The target was the copper chaperone CopZ from Nocardioidaceae.

Target sequence: MMRDTPRTFVGSVVLLLEAPVGRRTAEDLPAAIGALPGIVRCEVDVAAATLVVTAEDPVERADVVAAVERLGCRVRR

Starting nanobody, numbered sequentially along the chain: QVQLVESGGGLVQPGGSLRLSCVDSRSSSDYILMNWYRQAPGKERELVAALIYDEETRYADSVKGRFTISRDNAKNTVYLQMRDLKPEDTAVYYCNLYEDYSVLRTPWGQGTQVTVSS

Structure prediction before any mutation:
């Protein structure tokens, strides 16, 4: 399906998280993901289990996924 | 300037229906995430519905089965179809859209008031 997040991205992408998203994980995600080079914004919506990541320089999707998973949250796609 | 314009609100009796519209006249682009939120007096803004990559939907538990998020064929309007409205649905409704290639956030619009009362 062409709706998957591209391998490398600039601009905004949405990552679908496995629900439920823990409260502590939701609080920690913006700082952890925002620390990655090229990322300017990370927005978590716990109710939707979505993570919107915005990059001004090219970022590898896999690096974002790894950072999310290090916080104990799995990315569905 | 980028502006989101919500419309379609009004006064309706319990059990009634309304369809809300959200237009961003500057954009016909591929939105990757389209959300409806609502805010009742004295409460925090809460997610009502999300449409993700024009494919997957999410709904707040309180509205599942009654509300439907969708997009028109021209991709310039996002809808929230509300059925079986209840007094607890009374709120100002806002849309929020994310574009594929933009690093800028679209500001919140003024919203549209929905009032459900006998």
């Amino acid at each position: 399906m062409m709706r998957d997040t591209p391998r490398t991205f600039v601009g905004s992408v949405v990552l679908l998280l496995e629900a439920p998203v823990g409260r502590r994980t939701a609080e920690d995600l913006p700082a952890a993901i925002g620390a990655l080079p090229g990322i300017v914004r990370c927005e978590v919506d716990v109710a939707a289990a979505t993570l919107v990541v915005t990059a001004e320089d090219p970022v590898e999707r896999a690096d974002v996924v790894a950072a999310v998973e290090r916080l104990g949250c799995r990315v569905r796609r | 300037q980028v502006q989101l314009v919500e419309s379609g609100g009004g006064l309706v009796q319990p059990g009634g229906s309304l369809r809300l519209s959200c237009v961003d006249s500057r954009s016909s682009s591929d939105y990757i995430l389209m959300n409806w939120y609502r805010q009742a007096p004295g409460k925090e803004r809460e997610l009502v519905a999300a449409l993700i990559y024009d494919e997957e939907t999410r709904y707040a538990d309180s509205v599942k089965g009654r509300f439907t998020i969708s997009r028109d064929n021209a991709k310039n309007t996002v809808y929230l179809q509300m059925r079986d409205l209840k007094p607890e649905d009374t709120a100002v409704y806002y849309c929020n859209l994310y574009e594929d290639y933009s690093v800028l956030r679209t500001p919140w619009g003024q919203g549209t008031q929905v009032t459900v009362s006998s």

All structures and binding effects described here were computed, and only experiments could confirm them.

## Candidate 1

Leu33Phe, Glu55Tyr and Asp100Ser together were strongly disfavored by the calculation. In the starting binder, Leu33 lay against target Val14, Glu55 rested on target Met1 and Arg3, and Asp100 made a backbone hydrogen bond with target Ser12. The candidate could not be placed reliably, leaving the cause unresolved.

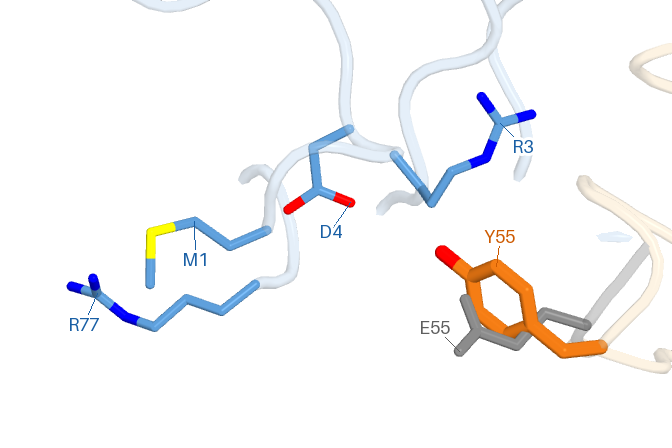
Glu55Tyr near target Met1, Arg3, Asp4 and Arg77, with the old side chain gray, the new one orange and target residues blue. Throughout, dashed lines are the polar contacts of just the one model drawn; the description keeps to bonds found in a majority of the models.

## Candidate 2

With Glu55Leu, Tyr101Phe and Arg105Phe, predicted affinity decreased. Binder Arg105 had packed against target Arg41 and Glu43 and formed a salt bridge with the latter, whereas Phe105 only grazed Arg41. Leu55 scarcely reached target Met1, and position 101 remained peripheral. Losing the charge pair plausibly contributed, as did the thinner packing.

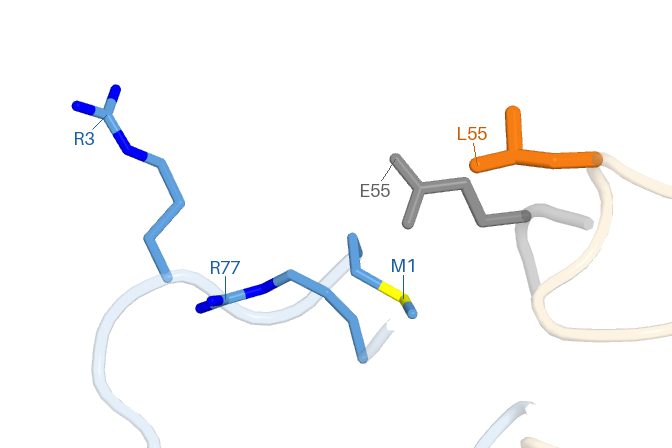
Glu55Leu beside target Met1, Arg3 and Arg77.

## Candidate 3

Ile32Thr with Arg105Tyr ranked far worse than the starting design. Binder Ile32 had covered target Ser12, Val13 and Val14, a largely nonpolar patch that may suit threonine less well, and tyrosine could not supply a positive charge for target Glu43. Without a dependable model of the complex, both explanations remained tentative.

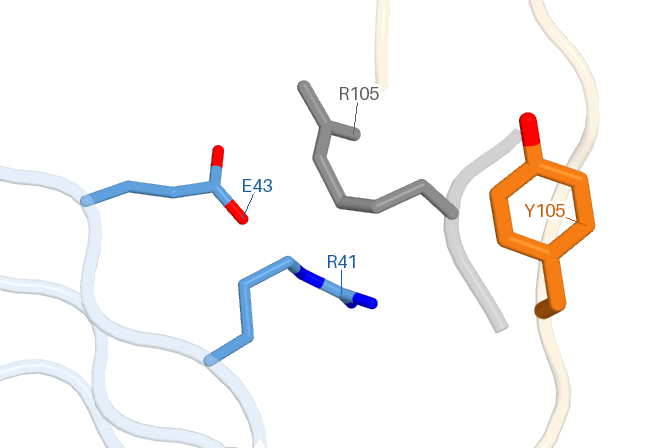
Arg105Tyr beside target Arg41 and Glu43.

## Candidate 4

The combination of Glu55Ile, Ser102Glu and Arg105Ala was computed to be unfavorable. No binding arrangement emerged with confidence. Binder Ser102 had hydrogen-bonded to target Ser12 through backbone, but the clearer chemical change was at 105, where alanine lacked both the reach and the charge to pair with target Glu43.

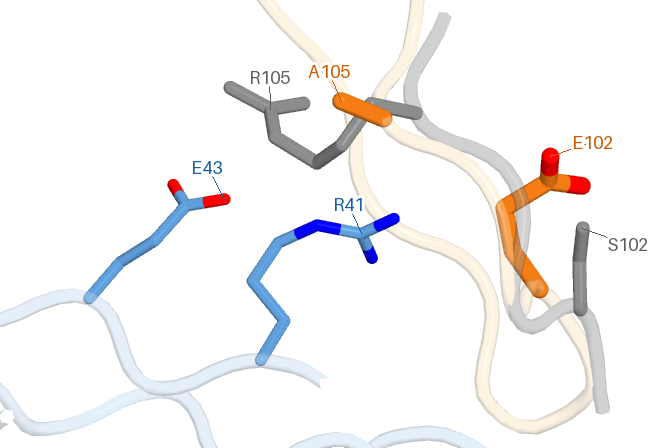
Arg105Ala and Ser102Glu with target Arg41 and Glu43.

## Candidate 5

Tyr53Glu, Tyr98Asn and Tyr101Arg were predicted to be deleterious as a set. Binder Tyr53 had packed on target Arg3 and Val14 and hydrogen-bonded to the Val14 backbone. Tyr98 had lain against target Val52 and Glu43, also hydrogen-bonding to that glutamate, while Tyr101 made little contact. The new placement was uncertain, but removing the rings at 53 and 98 may have cost useful packing.

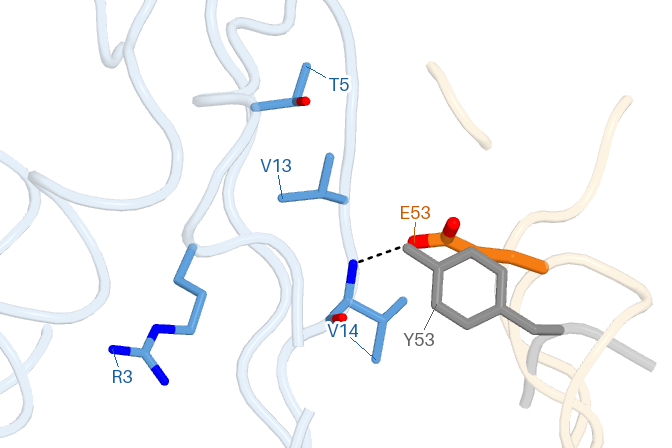
Tyr53Glu among target Arg3, Thr5, Val13 and Val14.

## Candidate 6

The candidate carrying Glu56Met, Tyr98Asn and Ser102Gly ranked worse. Binder Glu56 had formed salt bridges with target Arg76 and Arg77; in a shifted complex, the neutral Met56 lay against target Met2 and Arg3 instead. Asn98 kept a hydrogen bond to target Glu43 but lost the ring's packing, and Gly102 made no persistent contact. New contacts from binder Asp100 and Tyr101 apparently did not compensate.

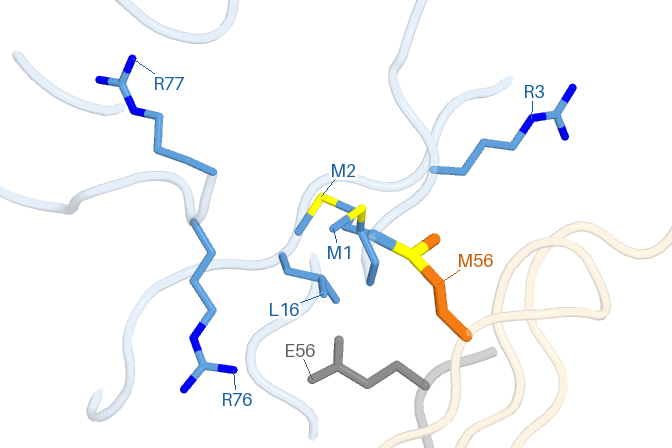
Glu56Met with target Met1, Met2, Arg3, Leu16, Arg76 and Arg77.

## Candidate 7

Ile32Val, Glu55Asp and Arg58Phe together were favored by the calculation. The shorter Asp55 gained a salt bridge with target Arg77. Binder Arg58 had contacted target Ala48 but sat close to the like charge of target Arg76; Phe58 removed that potential repulsion and covered both Ala47 and Ala48. Val32 still packed on target Ser12 and Val14.

Better charge matching probably outweighed the losses, which included the hydrogen bond from binder Tyr37 to target Asp45 and the packing of binder Leu47. All three substitutions were carried forward in the best design so far.

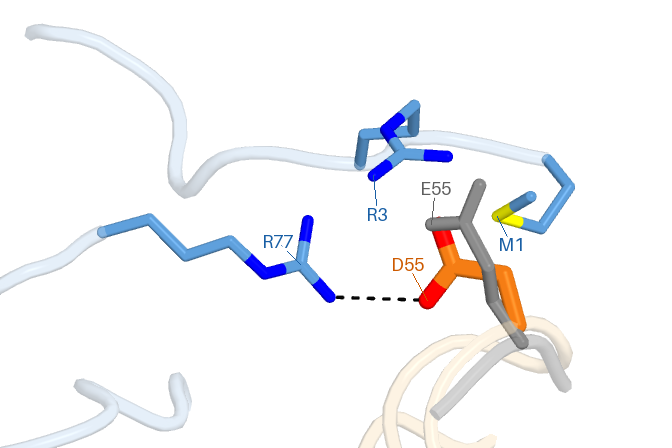
Glu55Asp beside target Met1, Arg3 and Arg77.

## Candidate 8

Predicted affinity increased when Asp54Ile and Asp100Tyr were added. Binder Asp54 had lacked stable contacts, whereas Ile54 packed on target Met1 and Arg3 and made a backbone hydrogen bond with Met2. Asp100 had by then only skimmed the target, but Tyr100 settled against target Met2, Pro6, Phe9 and Val13 and hydrogen-bonded to the Thr8 backbone. Binder Tyr53 also gained contacts with target Asp4 and Thr5.

Exchanging poorly engaged charges for larger, more hydrophobic groups seemed to suit the target's N-terminal segment. Both substitutions were retained, although their contributions could not be separated.

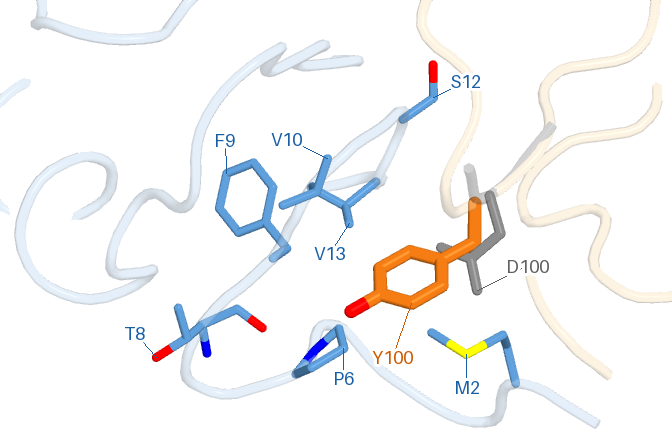
Asp100Tyr among target Met2, Pro6, Thr8, Phe9, Val10, Ser12 and Val13.

## Candidate 9

Tyr101Gly with Val103Phe ranked far below the best design so far. Binder Val103 had packed on target Thr54 and Glu56 and made a backbone hydrogen bond to Arg41. The candidate bound differently in the model, with Phe103 against target Phe9, Val13, Leu15, Arg61 and Val64, and the backbone of residue 101 paired with target Val14 rather than Val10. The ring may have fitted the valine's site poorly.

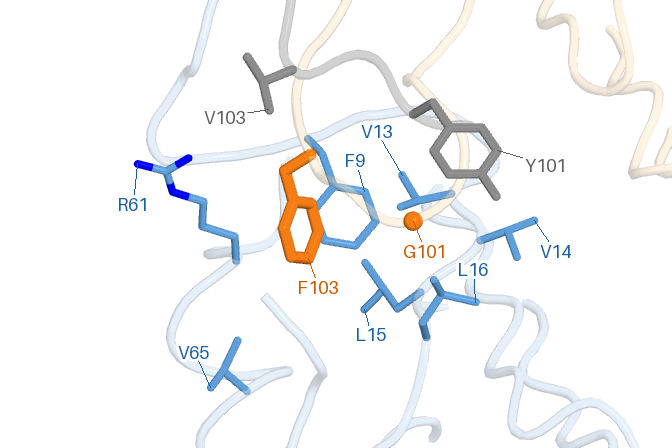
Val103Phe and Tyr101Gly, with the old binder laid onto the new pose, near target Phe9, Val13, Val14, Leu16 and Arg61.

## Candidate 10

Pairing Tyr31Thr with Val103Phe was computed to be highly unfavorable. The resulting complex was too uncertain to interpret. Binder Tyr31 had made no lasting target contact, so suspicion fell again on position 103, though an indirect effect on the CDR1 loop remained possible.

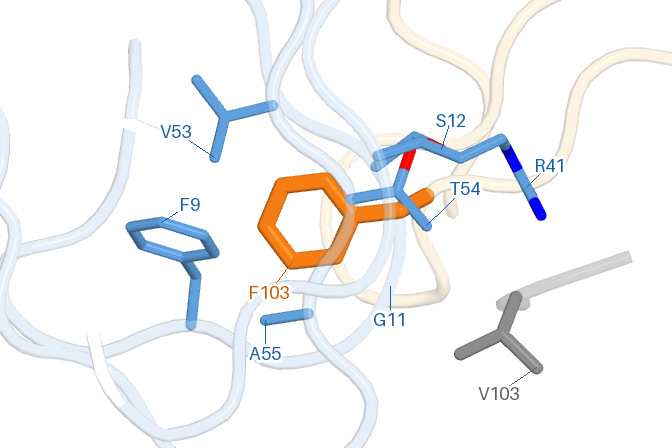
Val103Phe, laid onto the earlier design's pose, near target Gly11, Ser12, Arg41, Thr54 and Ala55.

## Candidate 11

Met34Ala, Tyr101Gly and Ser102Tyr caused a large decrease in predicted affinity. Binder Met34 had not engaged the target, Tyr101 had bonded to target Val10 through backbone, and Ser102 had lightly brushed target Gly11, Ser12 and Thr54. Crowding at 102 or altered packing within the nanobody was conceivable, but no trustworthy placement was available to distinguish them.

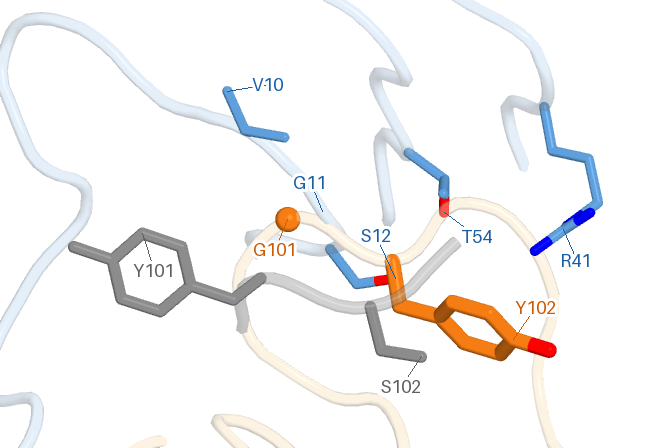
Tyr101Gly and Ser102Tyr, laid onto the earlier design's pose, near target Val10, Gly11, Ser12, Arg41 and Thr54.

## Candidate 12

The calculation strongly disfavored the combination of Tyr101Gly, Ser102Tyr and Val103Phe. Tyr102 gained a backbone hydrogen bond to target Ser12, and Phe103 spread over target Val10, Gly11, Ala55 and Glu56. However, the backbone bonds from binder positions 54, 101 and 103 to target Met2, Val10 and Arg41, respectively, disappeared. The added bulk appeared to come at the expense of existing interactions.

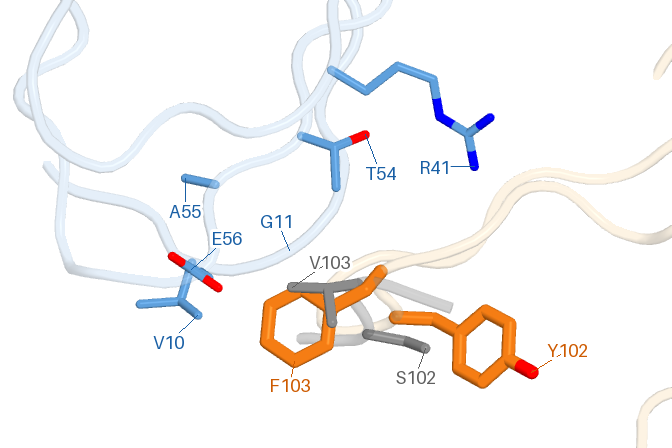
Val103Phe and Ser102Tyr with target Val10, Gly11, Arg41, Thr54, Ala55 and Glu56.

## Candidate 13

Tyr31Thr, Ser102Tyr and Val103Phe were jointly predicted to be severely deleterious. The model gave no clear position for the binder. Since Tyr101 was left in place, glycine at that position was not required for a loss when both 102 and 103 were aromatic.

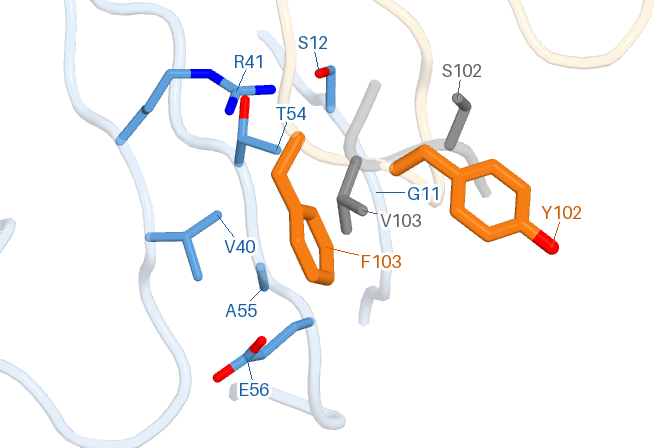
Val103Phe and Ser102Tyr, laid onto the earlier design's pose, near target Gly11, Ser12, Arg41, Thr54 and Glu56.

## Candidate 14

With Glu99Leu, Tyr101Gly and Leu104Tyr, the design ranked better. Binder Leu99 and Gly101 preserved the backbone hydrogen bonds to target Ser12 and Val10, respectively, and Tyr104, like the leucine before it, only grazed target Arg41. These essentially unchanged contacts did not explain the gain. Glycine was evidently tolerated at 101 in this setting, which pointed toward its companion substitutions in the earlier losses. This candidate became the best design so far.

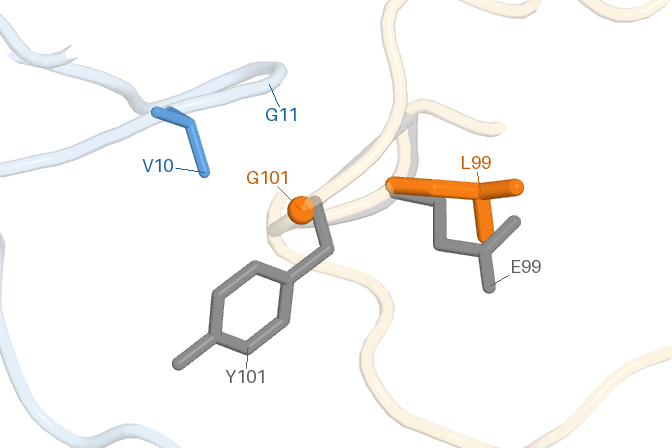
Tyr101Gly and Glu99Leu beside target Val10 and Gly11.

## Candidate 15

Predicted affinity fell sharply with Ser102Tyr, Val103Phe and Tyr104Gly. Binder Tyr102 and Gly104 both hydrogen-bonded to target Ser12, while Leu99 lost its backbone bond to that residue. Phe103 reached target Val10 and Gly11 but gave up the bond to Arg41, and binder Tyr100 no longer packed on target Phe9. The CDR3 loop seemed to have rearranged around the new side chains.

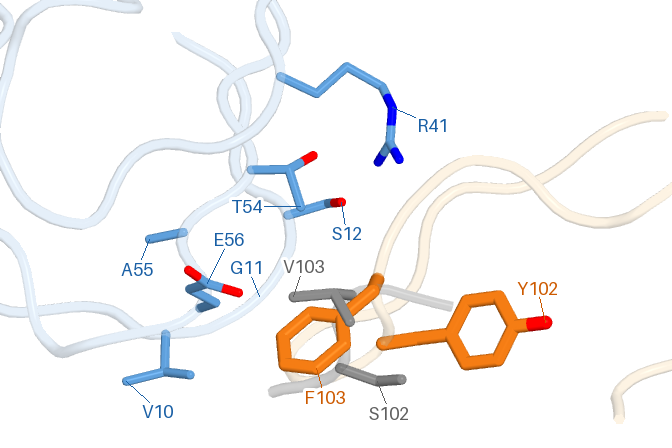
Val103Phe and Ser102Tyr with target Val10, Gly11, Ser12, Arg41, Thr54, Ala55 and Glu56.

## Candidate 16

Ser102Tyr and Val103Phe, without further substitutions, were also strongly disfavored by the calculation. Tyr102 paired with the backbone of target Ser12, and Phe103 packed more broadly than valine while keeping the bond to target Arg41. Yet binder Leu99 and Ile54 lost their backbone bonds to target Ser12 and Met2, and Val32 left target Val13. The pair was thus sufficient for a large predicted loss, perhaps by disturbing contacts elsewhere, although neither substitution was ever tested alone.

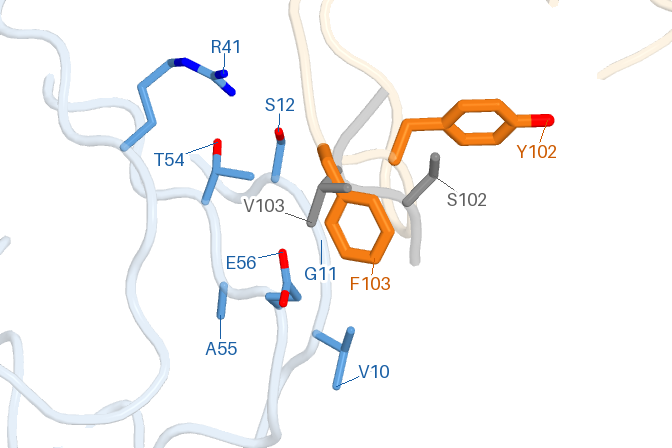
Val103Phe and Ser102Tyr beside target Val10, Gly11, Ser12, Arg41, Thr54, Ala55 and Glu56.

## The resulting design

Candidate 14 was the best overall, ranking far better than the start, with a confidently predicted interface. It carried Ile32Val, Asp54Ile, Glu55Asp, Arg58Phe, Glu99Leu, Asp100Tyr, Tyr101Gly and Leu104Tyr.

Final sequence: QVQLVESGGGLVQPGGSLRLSCVDSRSSSDYVLMNWYRQAPGKERELVAALIYIDETFYADSVKGRFTISRDNAKNTVYLQMRDLKPEDTAVYYCNLYLYGSVYRTPWGQGTQVTVSS

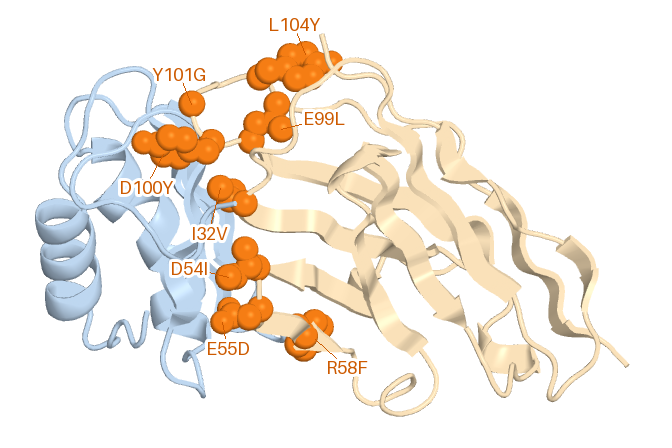
The whole final complex, with the target pale blue, the binder pale orange and side chains that differ from the start as orange spheres.

The predictions favored hydrophobic and aromatic coverage of the target's N-terminal segment and adjoining strand. Binder Val32, Leu33, Ile52 and Tyr53 gathered around target Val14, while Ile54 and Tyr100 engaged the stretch from Met1 to Phe9. Phe58 covered target Ala47 and Ala48, and Tyr98 combined packing on target Val52 with a hydrogen bond to Glu43.

The favored charges were acidic residues at binder 55 and 56, facing the target's Arg76 and Arg77 region, and arginine at 105, opposite target Glu43. Binder positions 99 and 101 contributed backbone bonds to target Ser12 and Val10 and tolerated different side chains.

Although the substitutions were always assessed in groups, the predictions argued against removing those charges or the rings at 53 and 98. Most consistently, they favored keeping binder Ser102 and Val103 small, since every candidate with an aromatic residue at either position ranked far worse.